Researcher: How does a small helical protein grip a surface where greasy aromatic and methionine side chains lie among lysines and arginines? It has to cover the former without leaving the charges short of water or partners. The target is a DM2 domain-containing protein from Erythrobacteraceae, and the design is a 94-residue minibinder.

Target sequence: MAGKNNALQKPVNVSSELQAVIGVATATRAQVTSKVWEYIKANGLQDSKDKRQINPDAKLGAVVGKDQLSMFKMTAAVSKHLS

Starting binder: SNLSPEEIARRALAFAEQAQMAAETYLEVIRNYIAEGKKELALDMQEFAVDEYEEFIEKLEKAEGAKKLEKYIKEIQKLLDQAKELKKQIMALN

Structure prediction before any mutation:
Amino acid sequence: MAGKNNALQKPVNVSSELQAVIGVATATRAQVTSKVWEYIKANGLQDSKDKRQINPDAKLGAVVGKDQLSMFKMTAAVSKHLS
Amino acid sequence: SNLSPEEIARRALAFAEQAQMAAETYLEVIRNYIAEGKKELALDMQEFAVDEYEEFIEKLEKAEGAKKLEKYIKEIQKLLDQAKELKKQIMALN
């Protein structure tokens, strides 16, 4: 585990737009993913017909765009907000 | 179509790299939820991840130049197996 996932354990800086969603300025990439997942669940952003699709609200949309997108594509968009 | 075979293969490789990174991330998220005792979040992520891994593998197996993608398919299959095994630990949470 440690040798394969060292990059996932390294804290990264979070953009101000993403901070509005997840509430922290630094986190590991896994923590960012967890917090975005929790935001999606708490705000009911999964599509009712296809739970793998996300319908962003205003805050999440500032990070990933306004249009419906898959969770996979959302993860890629979120990554652009980490440094 | 207007895409060259080289461009199609490059896009397939980029997808494979992104899919492996996503797969590694989902598995770590599941493990973190288990360690934190967050059963419902762990189960939701585990079910999502298993479905995603199976779709990643299917897409990679159908991709042009699939032989060059075998290492990604094998790695994602290992992660899928691990995610399936984690279900036992999730179900043991209170």

Modeller: Each effect I describe, like each structure, comes from a computer prediction of the interface and is not measured. At the start, the binder's first helix runs across target Phe72, Thr33 and Ala30, while its second meets target Trp37, Lys41, Arg52, Met71 and Phe72. Each round puts substitutions into the binder and compares the result with the running best.

Researcher: What happens with proline in place of Lys38, in a loop, and methionine in place of Asp44, on the second helix?

Modeller: The pair underperforms badly in silico, and no reliable bound arrangement emerges. Binder Lys38 only grazes target Glu38, whereas Asp44 forms a salt bridge with target Lys41 that methionine cannot make. Proline may also strain the loop, so either could be responsible.

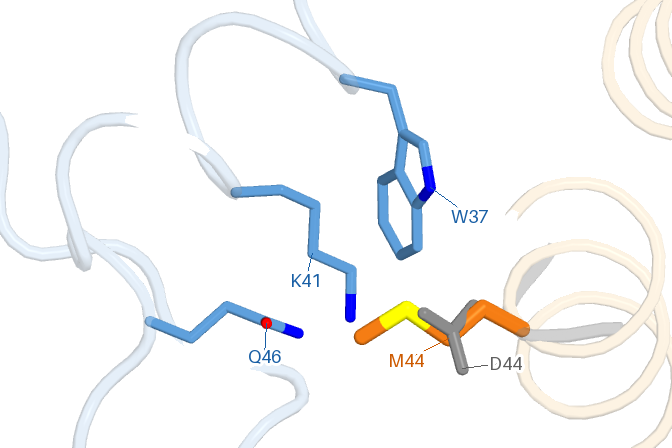
Methionine in place of Asp44, laid onto the earlier design's pose near target Trp37, Lys41 and Gln46, with the old side chain gray, the new one orange and target residues blue. These views use one predicted model apiece and draw its polar contacts as dashes; the text goes by what most predictions agree on, which may be fewer bonds.

Researcher: And histidine in place of Tyr33, on the first helix, with phenylalanine in place of Glu52, on the second?

Modeller: That is computed to be strongly unfavorable. Tyr33 packs against and hydrogen-bonds to target Ser34 and Glu38; the shorter histidine keeps only a bond to Ser34. Phe52 trades a salt bridge with target Arg52 for contact with target Phe72 and Thr75. The binder shifts, making some new contacts but pulling its Gln18, Ala22 and Thr25 off the target. The two effects cannot be separated here.

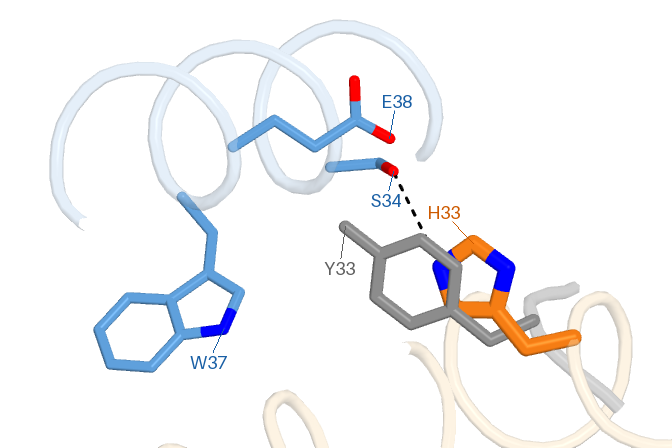
Histidine in place of Tyr33, with target Ser34, Trp37 and Glu38.

Researcher: What about glutamine in place of Lys59, on the second helix?

Modeller: It performs about the same in silico. Neither side chain holds a lasting contact with the target, which probably explains why the charge is dispensable here.

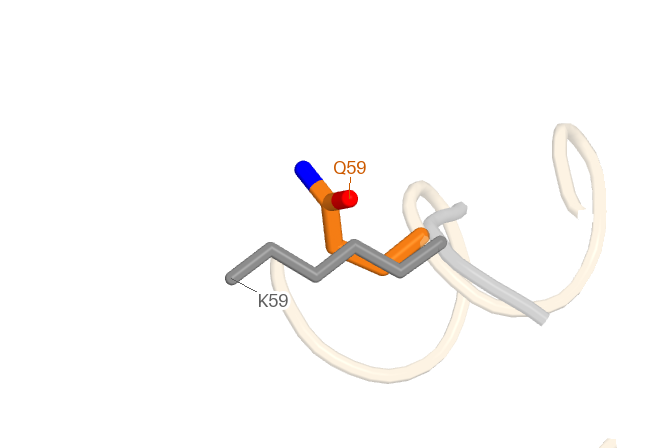
Glutamine in place of Lys59, with no target residue near enough to draw.

Researcher: On the first helix, how about tryptophan in place of Phe15 and phenylalanine in place of Tyr26?

Modeller: The computed effect is neutral. Trp15 rests on target Phe72 as the smaller ring does, and binder Ala19 joins it. Tyr26 only brushes the target, whereas Phe26 settles against target Thr33 and Met71. The added contact brings no net gain, and the starting design remains the running best.

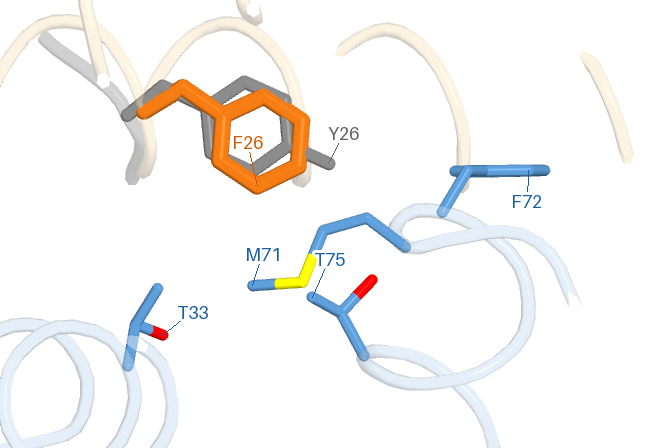
Phenylalanine in place of Tyr26, with target Thr33, Met71, Phe72 and Thr75.

Researcher: On the second helix, serine in place of Asp51 and tyrosine in place of Glu55?

Modeller: Together they leave the prediction essentially unchanged. Glu55's salt bridge with target Arg52 gives way to tyrosine packing, while Ser51 hydrogen-bonds to that arginine, which Asp51 scarcely reaches. Arginine's flat, charged end suits rings as well as oxygen atoms, so the exchanges may balance.

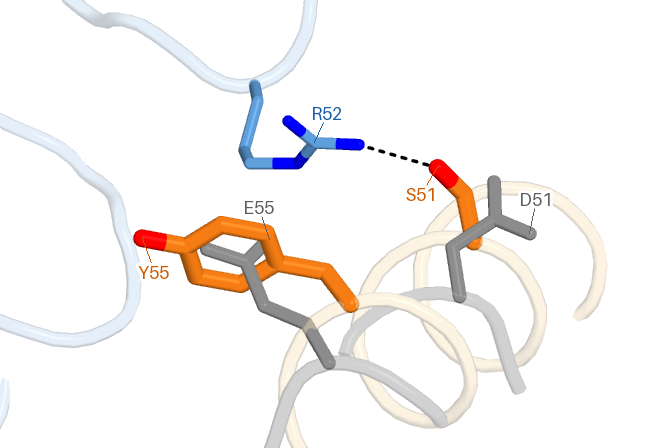
Serine in place of Asp51 and tyrosine in place of Glu55, with target Arg52.

Researcher: What of histidine in place of Glu28, on the first helix, and lysine in place of Leu41, on the second?

Modeller: This variant underperforms by a wide margin in silico. His28 stays against target Ala30 but lacks glutamate's hydrogen bond to target Gln9. The new lysine gains a salt bridge with target Glu38, yet binder Tyr33 loses target Ser34, and binder Glu52 loses target Arg52. An attractive charge pair can come with losses elsewhere.

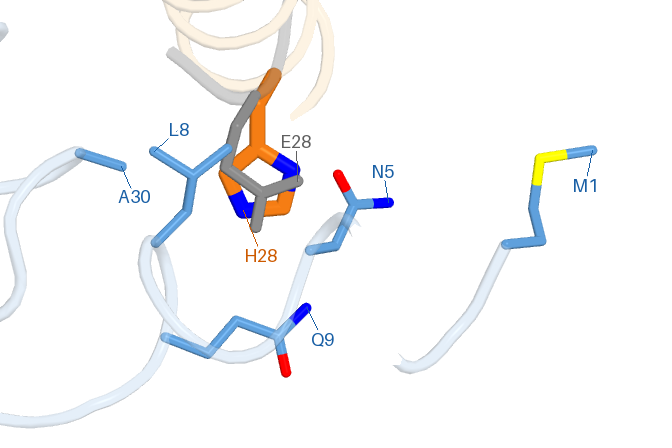
Histidine in place of Glu28, with target Leu8, Gln9 and Ala30 among the residues drawn.

Researcher: And asparagine in place of Asp44, alone?

Modeller: It is computed to be unfavorable. Asparagine still lies against target Lys41, but the salt bridge is gone. Since the shape hardly changes, I infer that the negative charge matters, which also fits the earlier result with methionine.

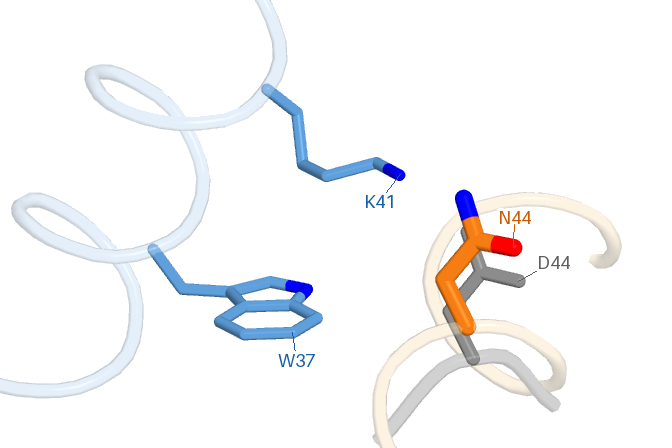
Asparagine in place of Asp44, with target Trp37 and Lys41.

Researcher: What does isoleucine in place of Glu28 do?

Modeller: It comes out level with the running best in silico. Isoleucine gives up the bond to target Gln9, keeps target Ala30 and adds nonpolar contact with target Leu8. Losing that bond is therefore unlikely to explain, by itself, the drop with the His28 pair.

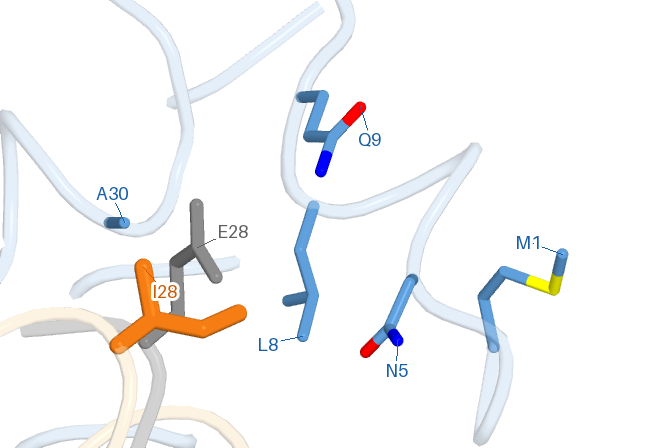
Isoleucine in place of Glu28, with target Leu8, Gln9 and Ala30 among the residues drawn.

Researcher: Next, lysine in place of Phe48 and tryptophan in place of Asp51, both on the second helix?

Modeller: The pair outperforms the start in silico and becomes the running best. Lys48 keeps phenylalanine's contacts with target Trp37 and Met71, presumably through its hydrocarbon stem, but leaves target Arg52. Trp51 now lies against that arginine, and binder Glu52 reaches target Met71. A broad ring is a plausible partner for arginine, though the credit belongs to the pair.

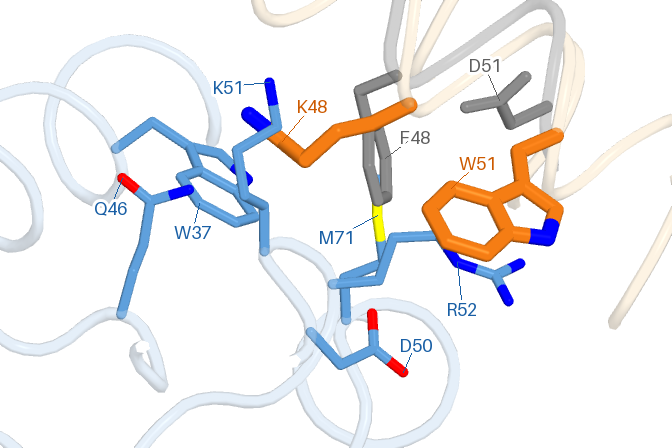
Lysine in place of Phe48 and tryptophan in place of Asp51, with target residues including Trp37, Lys51, Arg52 and Met71.

Researcher: On that design, what about phenylalanine in place of Glu52 by itself?

Modeller: It is computed to be favorable and is carried forward. Glutamate here touches target Met71 and no longer has its salt bridge. Phenylalanine covers target Met71, Phe72 and Thr75, a largely nonpolar patch that probably suits a ring better than a charge. Binder Tyr26 also gains packing and a hydrogen bond with target Thr75. The earlier drop involving Phe52 may thus reflect the accompanying histidine or the different neighbours.

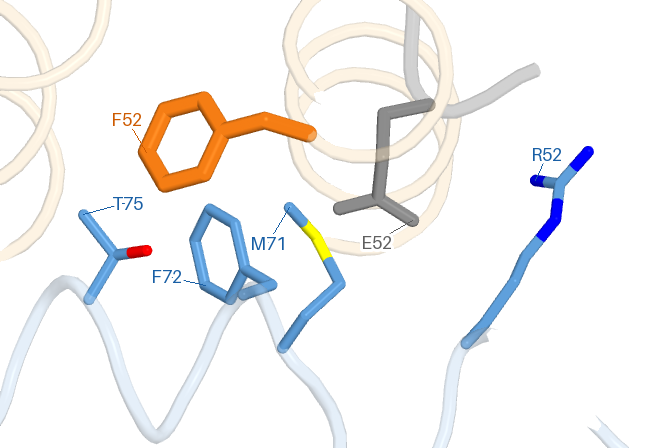
Phenylalanine in place of Glu52, with target Arg52, Met71, Phe72 and Thr75.

Researcher: Then glutamine in place of Tyr26?

Modeller: That underperforms sharply in silico. In the running best, Tyr26 packs against target Thr33 and Thr75 and hydrogen-bonds to target Trp37 and Thr75. Glutamine merely skims Thr75, and new contacts elsewhere do not compensate. Phenylalanine is tolerated in the earlier pairing, so the ring may matter more than its hydroxyl, although that comparison uses a different background.

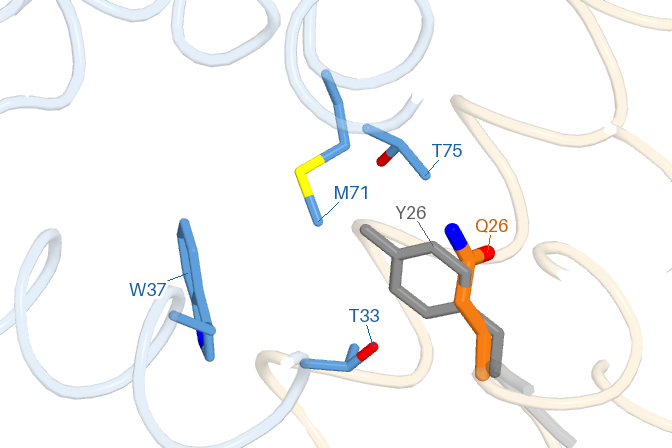
Glutamine in place of Tyr26, with target Thr33, Trp37, Met71 and Thr75.

Researcher: How does asparagine in place of Ala19, on the first helix, fare?

Modeller: It outperforms the running best in silico and takes over. Alanine has no consistent target contact in this design, while asparagine reaches target Phe72. Its extra length probably helps enclose that ring; a polar side chain can contribute through packing too.

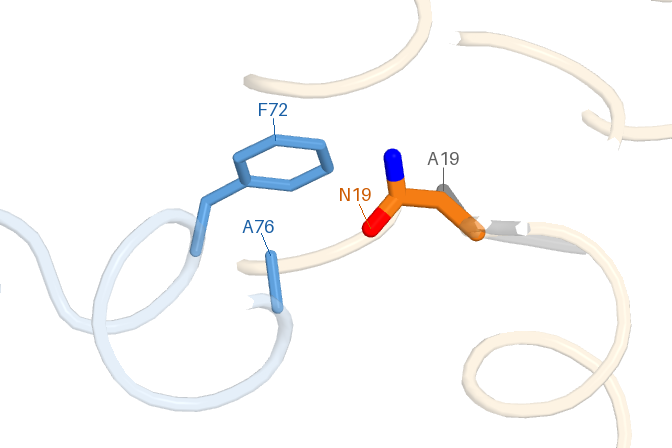
Asparagine in place of Ala19, with target Phe72 and Ala76.

Researcher: And histidine in place of Glu55?

Modeller: The substitution is computed to be unfavorable. Glu55 by now hydrogen-bonds to target Ser70 and lies against target Phe72; histidine keeps only the latter contact. Binder Glu54 also loses its salt bridge with target Arg52, and binder Lys48 and Lys59 lose packing. Glutamate seems to suit this arrangement, whereas the tolerated tyrosine belongs to an earlier one, with position 55 facing Arg52.

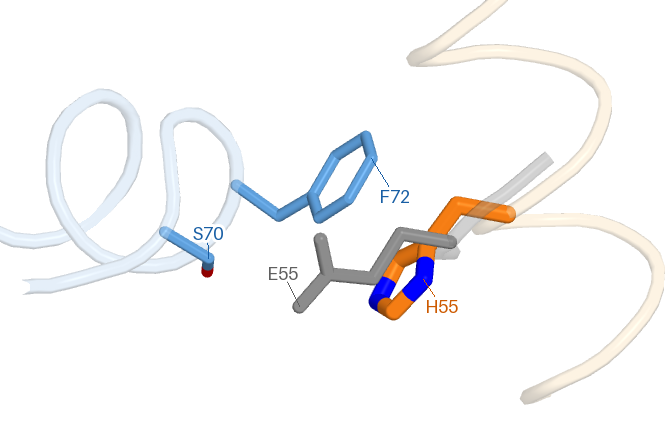
Histidine in place of Glu55, with target Ser70 and Phe72.

Researcher: What about aspartate in place of Thr25, on the first helix?

Modeller: It makes no appreciable difference in silico. Threonine touches target Arg29 and Ala30. Aspartate adds a salt bridge to Arg29 but leaves Ala30, and binder Met21 loses target Leu8. Gains and losses may cancel.

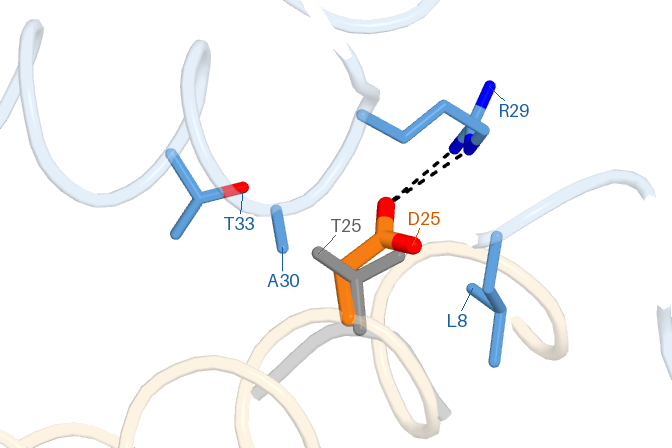
Aspartate in place of Thr25, with target Leu8, Arg29, Ala30 and Thr33.

Researcher: And isoleucine in place of Thr25?

Modeller: This too is computed to be neutral. Isoleucine keeps both of threonine's contacts and adds target Leu8. With polar, charged and nonpolar residues faring alike, the position appears permissive.

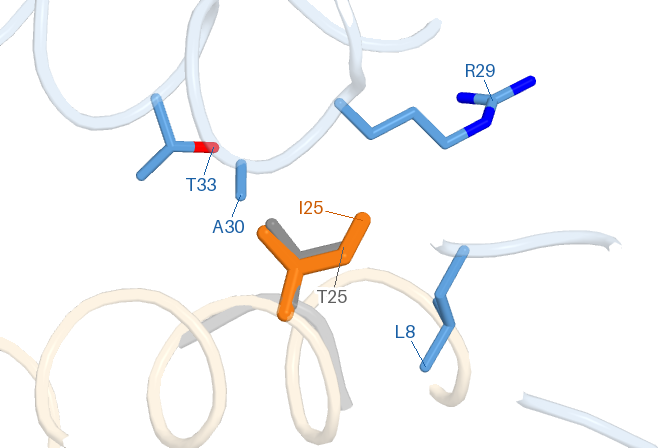
Isoleucine in place of Thr25, with target Leu8, Arg29, Ala30 and Thr33.

Researcher: What happens with isoleucine in place of Trp51?

Modeller: It underperforms in silico. Tryptophan spans target Lys51, Arg52 and Met71. Isoleucine misses Lys51, and neighbouring binder Phe52 loses Met71. This suggests that the ring's breadth matters, beyond simply being hydrophobic.

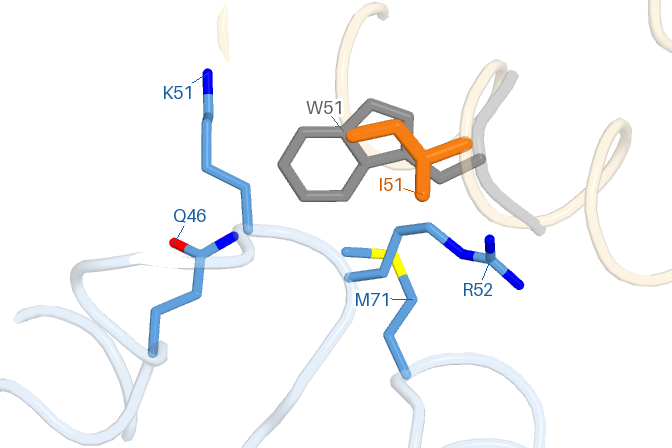
Isoleucine in place of Trp51, with target Gln46, Lys51, Arg52 and Met71.

Researcher: And aspartate in place of Glu54, on the second helix?

Modeller: The computed result is much the same. The shorter acid loses the salt bridge to target Arg52, while binder Tyr26 gains contact with target Met71. That bridge appears expendable, so Glu54 simply stays.

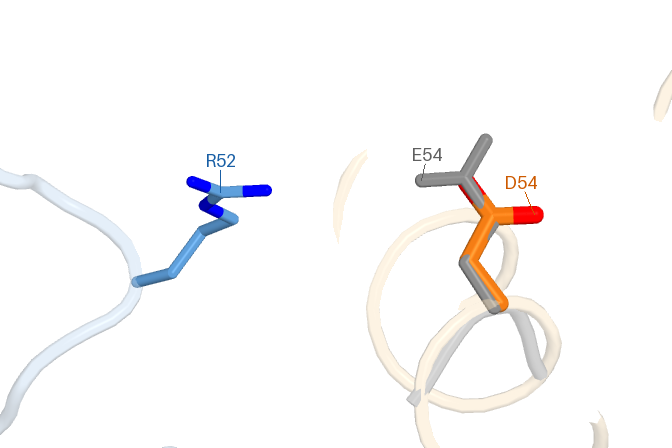
Aspartate in place of Glu54, with target Arg52.

Researcher: Which design is best overall?

Modeller: The one carrying Asn19, Lys48, Trp51 and Phe52. It far outperforms the start in silico, and its interface is predicted with confidence, though real binding is unknown.

Final binder: SNLSPEEIARRALAFAEQNQMAAETYLEVIRNYIAEGKKELALDMQEKAVWFYEEFIEKLEKAEGAKKLEKYIKEIQKLLDQAKELKKQIMALN

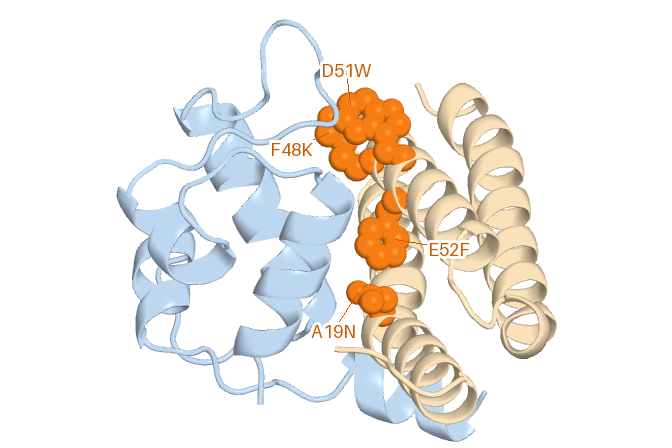
The final complex, with the target pale blue, the binder pale orange and side chains that differ from the start as orange spheres.

Researcher: So what does this target want from a binder?

Modeller: The predictions favor aromatic cover near target Met71, Phe72 and Thr75: tyrosine at binder position 26, phenylalanine at 52, and tryptophan at 51 reaching across to target Lys51 and Arg52. Binder Phe15, Asn19 and Phe56 help surround target Phe72, while Met45 and Lys48 lie against target Trp37. They also favor an acid at binder position 44 for target Lys41, and glutamate at 55 for target Ser70.

Binder positions 25, 28, 54 and 59 tolerate at least some change. The predictions argue against neutralizing Asp44, putting histidine at 55, or giving up the rings at 26 and 51, and they counsel caution with Tyr33, whose replacement comes only in a strongly unfavorable pair. An extra salt bridge or contact is not, by itself, enough to improve predicted binding.